# Shaping a minibinder for a molybdopterin synthase subunit

The target, the molybdopterin synthase catalytic subunit from Williamsia: MTPVPLRTSPRTALHIDVTDSPLPVAEMIDWATVPECGAVVTFTGTVREYSVPLGGPSAGNVTAIEYETFATSAVSRMQEVAEAALDRWPQTRRIALVHRAGLVATGEAAVLVAVSAGHRTQAFLAAQFCIDVLKAAVPVWKLEHRQGQGTSWVETGNLITDVAVAAHEWEPYS

The starting design, a minibinder of 70 residues: SDYEKFSVYELEAVLFQIIMDLNNRGVNKEMLHEALDIFREMRIKEKRGEDTTKVREKAIKLIKEYEREN

The two are predicted to dock like this:
């Protein structure tokens, strides 16, 4: 049986959001599950209790990261990331990209990726592609909260590139 | 431009463009952090329904400083 050409399936859908609420992990896994897909891959990026400053040693006592972005720009670029993934892996069907804005406590999830595809290889590749390109091209700033030390903006040293450039340069295992 | 007539959303959009520019040119880290602080304060006050008069004035001052220097 020949697989249905995938970009045009009626079950193809994207869920793109920036929210100040806890991420809907279970709901997005269920939403991504469709009959023509044999795999759903999920990634969550969580807030760690330590950070590694650019050029310096790791530092502890991180109690929260506060995420700042202009939601219109972030959603637009996240939409581009998901569309690039759909084009690159024709067996993908549903992609959820959800980023949290505002205060996210240590141990909570700040970003969610959910991808369904016909087979696990495409699902894993598309999910990795989505999070890697999102981190390179979606403009999000982090305000780090430390116990007893107030707040500071995290310096990454990274340019924020166009989605098309980041997608073109993307390789697995990077 | 007449920034005194801009809405909070319009000022946030201009600040974000400045933030993107300074980040990608790798210049003026103090202004970048000030812009982020103002952007954050404006967003929080708007969400809480608090008075934005003073933070709007800070935003306009920073935007004009950016334009004079860049």

The site on the target combined a hydrophobic surface, including Phe70, Pro139, Trp141, Trp153 and Ile160, with the acidic residues Asp20, Glu66, Glu68 and Glu155. The binder met it with its first two helices. Every structure and binding effect here was computed, and none was measured. Each mutant was built from the best design so far and compared with it.

## Around the target's Ile160 and Glu66

We begin with Met20Arg. This methionine, on the binder's first helix, lay against the target's Pro139, Trp141 and Ile160. The mutant ranked far worse than the starting design. Arginine formed a salt bridge with the target's Asp162 and a hydrogen bond to the Ile160 backbone, but left Pro139 and Trp141 and came near the positive Arg77. The new polar bonds probably could not repay the lost packing and the repulsion.

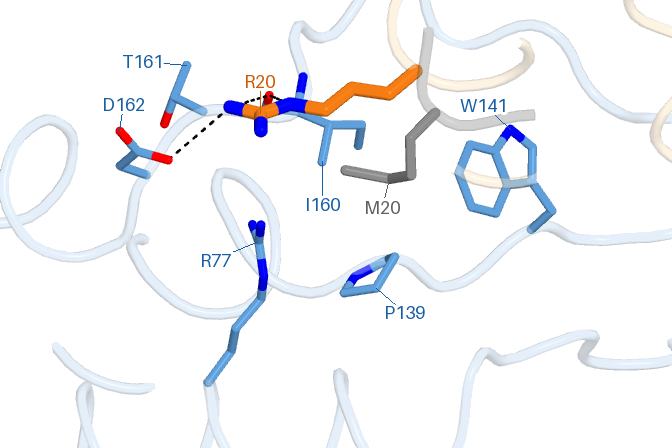
Met20Arg by the target's Arg77, Pro139, Trp141, Ile160 and Asp162, with the old side chain gray, the new one orange and target residues blue. Only one of the repeated predictions is pictured each time, with dashes for its possible hydrogen bonds; a bond that most other predictions lack is treated as absent in the text.

Lys29Ser/Arg40Tyr/Ile44Leu altered the second helix. Lys29 had paired with the target's Glu155. Arg40 had paired with the target's Glu66 while lying along Glu68, Leu143 and Trp153, and Ile44 had grazed Glu66. This mutant scored far below the start. Tyr40 kept the same neighbors and hydrogen-bonded to Glu66, but Ser29 and Leu44 found no lasting partner. Both salt bridges vanished, as did one from the binder's Arg43 to Glu66, so lost charge pairing was a likely cause.

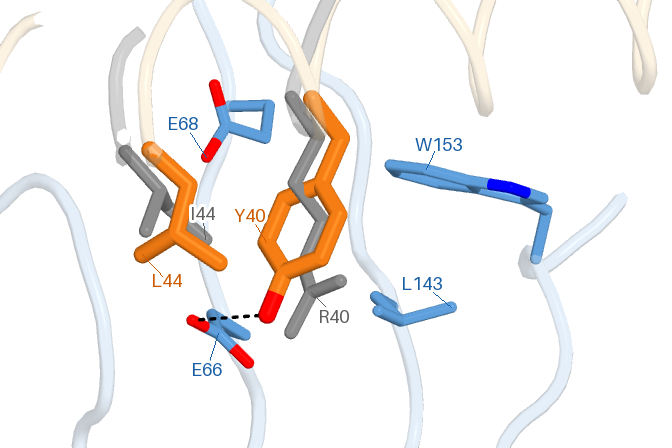
Arg40Tyr/Ile44Leu with the target's Glu66, Glu68, Leu143 and Trp153.

Glu12Asn/Asn24Asp/Arg40Lys changed that arginine together with Glu12, which touched the target's Phe70, and Asn24, which touched its Leu159 and bonded to its Ile160 backbone. The combination was predicted to impair binding severely. Asn12 stayed on Phe70, and Lys40 kept the salt bridge but lost Trp153. Asp24, with no side-chain hydrogen to donate, lost the backbone bond. Either loss could have mattered.

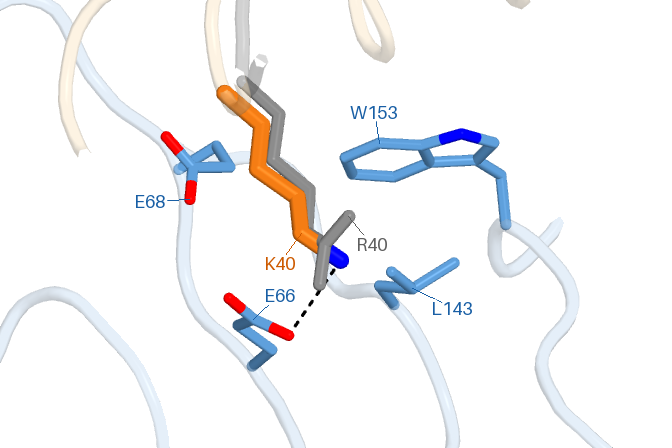
Arg40Lys beside the target's Glu66, Glu68, Leu143 and Trp153.

## The target's Phe70 and its neighbors

What about Tyr9Glu? This first-helix tyrosine rested on the target's Phe70 and hydrogen-bonded to its Thr72. The mutant ranked about level with the start, which stayed in place. Glutamate only brushed Phe70, suggesting that the tyrosine's contacts had contributed little.

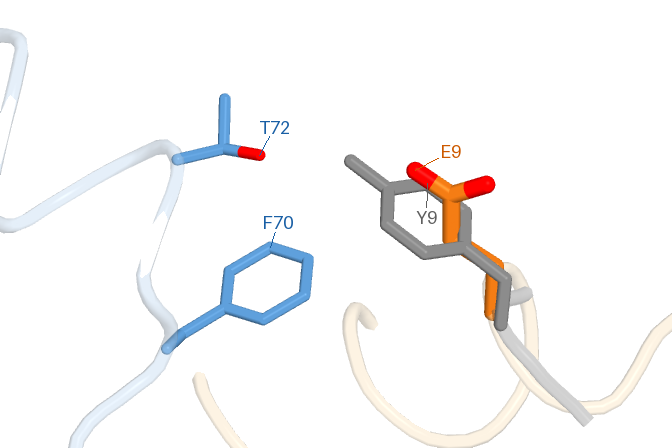
Tyr9Glu with the target's Phe70 and Thr72.

Phe16Ile replaced a first-helix ring nestled among the target's Thr69, Phe70, Ser73, Pro139 and Trp141. It scored far below the starting design. Isoleucine reached only Phe70, which traded contacts with the binder's Tyr9 and Glu12 for contacts with Ile19 and Met20. A shorter, branched side chain apparently could not fill the space.

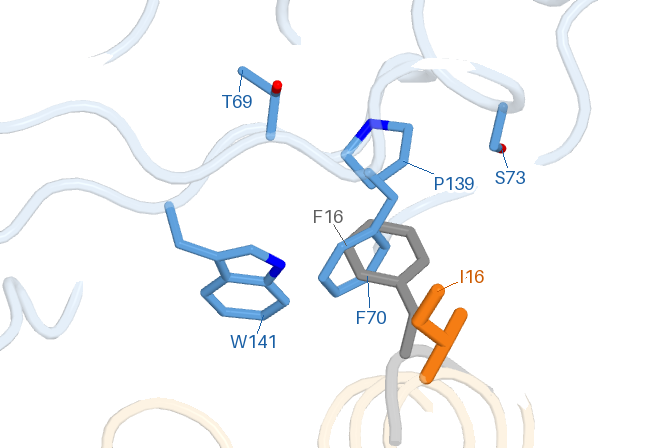
Phe16Ile among the target's Thr69, Phe70, Ser73, Pro139 and Trp141.

Tyr9Asn/Lys29Leu/Arg40Thr exchanged the tyrosine on the target's Phe70 and two basic partners of its Glu155 and Glu66. The result ranked worse. Asn9 made no stable contact, Leu29 touched Glu155 without a salt bridge, and Thr40 offered only a hydrogen bond to the target's Glu68. The missing charges and the shorter reach at position 40 were plausible causes, though no mutation could be singled out.

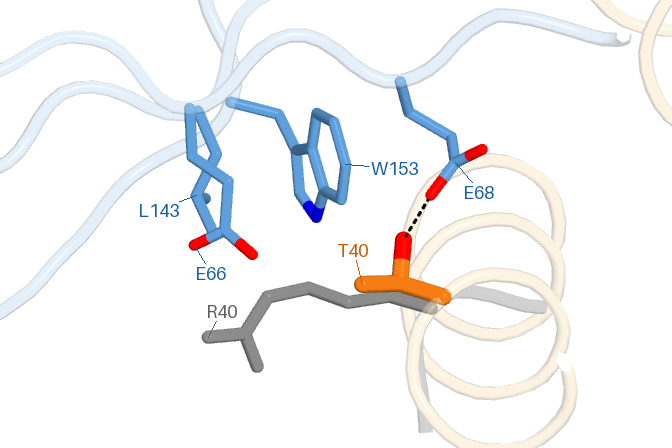
Arg40Thr near the target's Glu66, Glu68, Leu143 and Trp153.

Glu12Arg reversed the charge of a first-helix residue lying against the target's Phe70. This mutant scored above the start and became the best design so far. Arg12 formed a salt bridge with the target's Glu68, against which the binder's Phe39 now packed in place of Arg40. Swapping an acid for a base probably suited this acidic stretch.

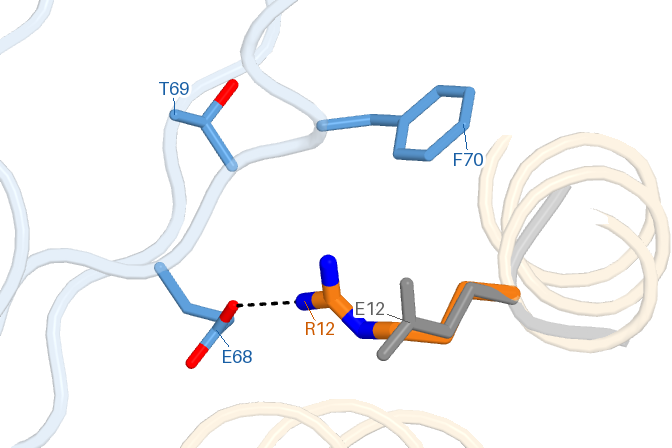
Glu12Arg with the target's Glu68, Thr69 and Phe70.

## The rim and beyond

With Arg12 carried forward, Glu57Lys reversed a charge on the third helix, where the glutamate had no consistent contact with the target. Predicted binding was essentially unchanged, and the mutation was not kept. Lysine found no partner either, so positive charge seemed to need one to be useful.

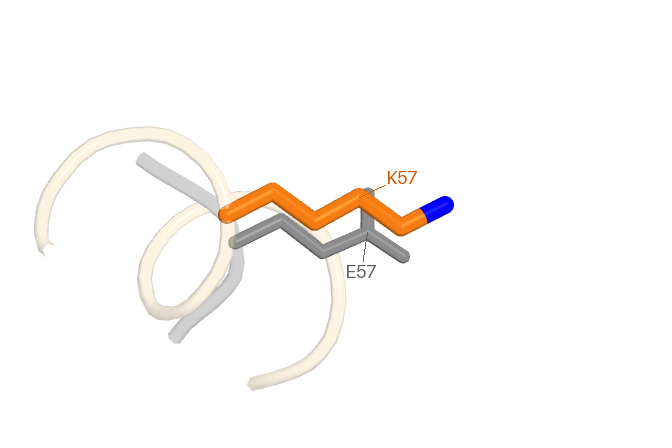
Glu57Lys, with no target residue near enough to draw.

Ile44His changed the second-helix residue that grazed the target's Glu66. It scored about the same as the best design so far and was set aside. Histidine did hydrogen-bond to Glu66, but such a bond may gain little over bonding to water.

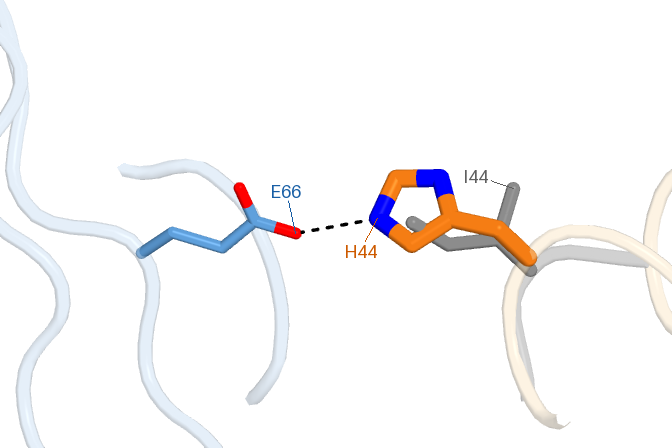
Ile44His beside the target's Glu66.

## Across the aromatic surface

Next came Ala13Lys/Asn23Gln/Leu32Phe. On the first helix, Ala13 had touched the target's Phe70 and Asn23 its Trp141, while Leu32 on the second had no regular partner. The mutant ranked better, and all three mutations joined Arg12 in the best design so far. Lys13 remained on Phe70, and Phe32 just reached Trp141. Gln23 hydrogen-bonded to the target's Trp141 and Asn158 backbone and lay against its Ile160. Glutamine's extra length offered an appealing explanation, but the gain belonged to the three together.

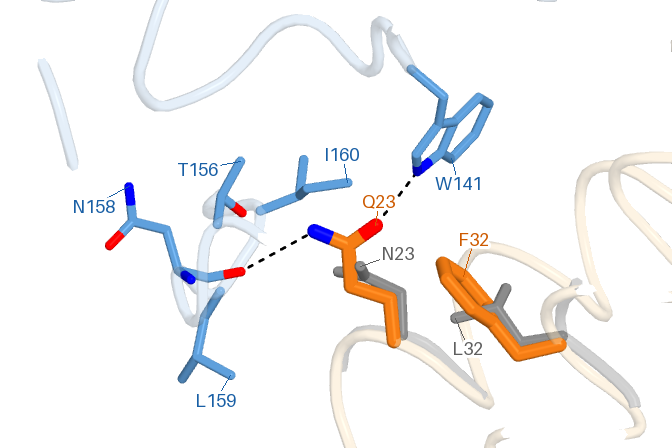
Asn23Gln/Leu32Phe near the target's Trp141, Asn158 and Ile160.

Phe16Trp enlarged the ring sitting among the target's Phe70, Ser73, Pro139 and Trp141. It was predicted to impair binding. Tryptophan exchanged Ser73 for the target's Thr69, and the binder's Gln23 lost both its hydrogen bond to Trp141 and its contact with Ile160. The added bulk may have disturbed the neighboring fit.

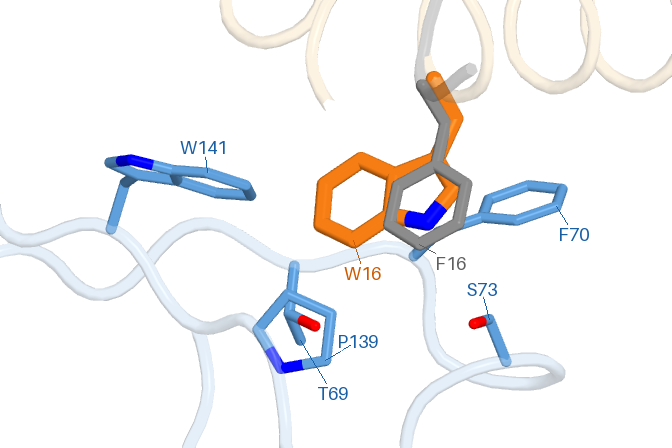
Phe16Trp among the target's Thr69, Phe70, Ser73, Pro139 and Trp141.

Lys29Tyr/Leu36Ile/Ile44Leu replaced the lysine paired with the target's Glu155, a leucine against its Trp141 and Trp153, and the isoleucine near its Glu66. The ranking hardly moved, and the mutations were dropped. Ile36 held both tryptophans, and Leu44 still skimmed Glu66. Tyr29 lost Glu155, but the binder's His33 gained a hydrogen bond to it, perhaps compensating.

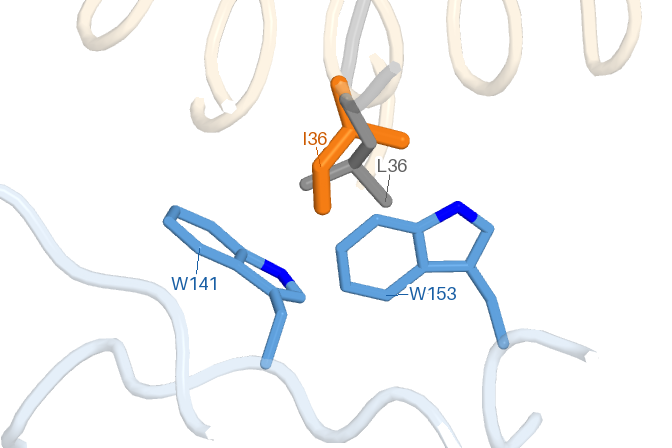
Leu36Ile with the target's Trp141 and Trp153.

Tyr9Glu then appeared in this newer background, again removing the ring that met the target's Phe70 and Thr72. It scored on a par with the best design so far and was not adopted. Glutamate lay against Phe70 alone, further evidence that the Thr72 bond was dispensable.

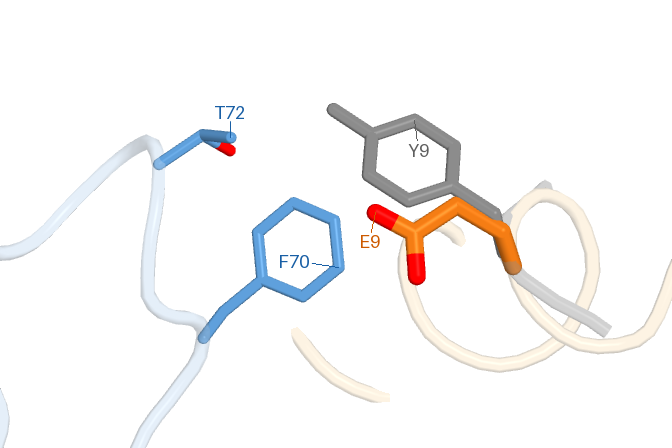
Tyr9Glu beside the target's Phe70 and Thr72.

In Gln23Trp/Lys29Ser/Phe39Leu, the glutamine had bonded to the target's Trp141 and Asn158, the lysine had paired with its Glu155, and the second-helix phenylalanine had covered its Glu68, Thr69 and Phe70. This mutant ranked worse. Trp23 spread along the target's loop from Glu155 to Ile160, keeping the Asn158 bond but losing the one to Trp141. Ser29 disengaged, and Leu39 reached only Glu68. Tryptophan's broader contact apparently did not offset the combined losses.

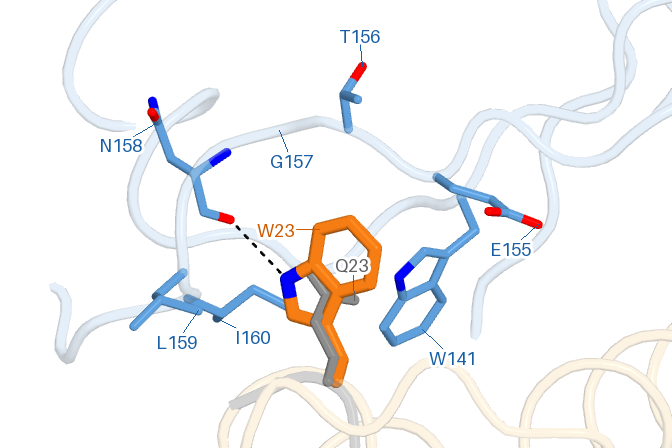
Gln23Trp with the target's Trp141 and residues Glu155 through Ile160.

Phe16Tyr added a hydroxyl to the ring surrounded by the target's Phe70, Ser73, Pro139 and Trp141. It ranked about even with the best design so far, which kept its phenylalanine. Tyrosine preserved those contacts and hydrogen-bonded to Ser73. Taken with isoleucine and tryptophan, this suggested that ring size and shape counted for more than an extra bond.

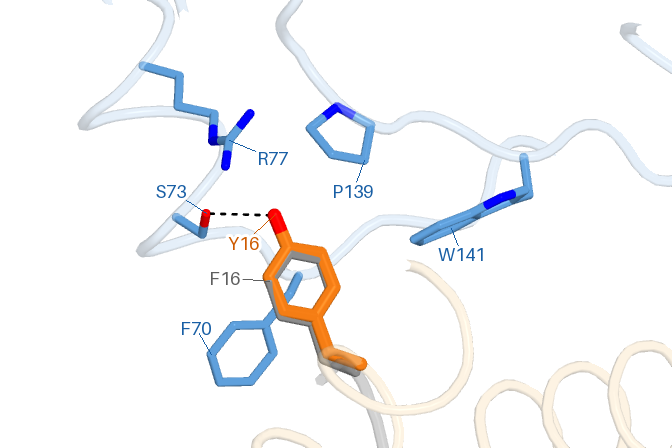
Phe16Tyr among the target's Phe70, Ser73, Arg77, Pro139 and Trp141.

## The interface as a whole

The best design overall carried Glu12Arg/Ala13Lys/Asn23Gln/Leu32Phe. It ranked better than the start, and its interface was predicted with confidence.

Its sequence: SDYEKFSVYELRKVLFQIIMDLQNRGVNKEMFHEALDIFREMRIKEKRGEDTTKVREKAIKLIKEYEREN

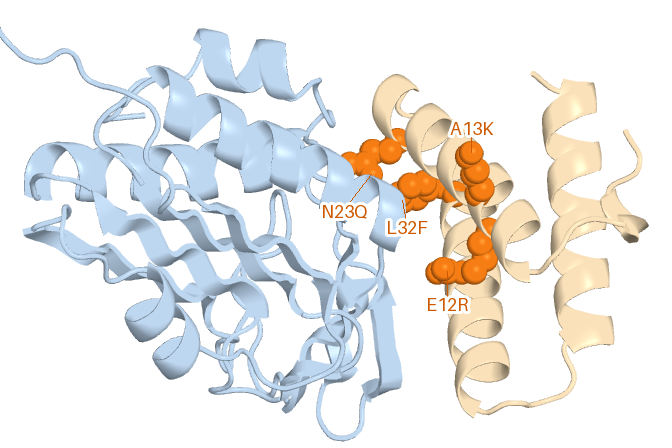
The final complex, with the target pale blue, the binder pale orange and side chains that differ from the start as orange spheres.

So what did this target want? The predictions favored a hydrophobic center against its Pro139 and Trp141, with phenylalanine or tyrosine at binder position 16 and methionine at 20. Opposite the target's Glu66 and Glu68, they favored arginine at 12 and probably at 40, alongside the binder's unmutated Arg43. Support for the binder's Gln23, Asn24 and Phe39 came only from combined mutations, with Gln23 arriving alongside Lys13 and Phe32.

Binder positions 9, 44 and 57 tolerated the single changes tried, and 36 appeared to accept isoleucine. The predictions argued against a branched or oversized side chain at 16, arginine at 20 near the target's Arg77, and giving up several salt bridges at once.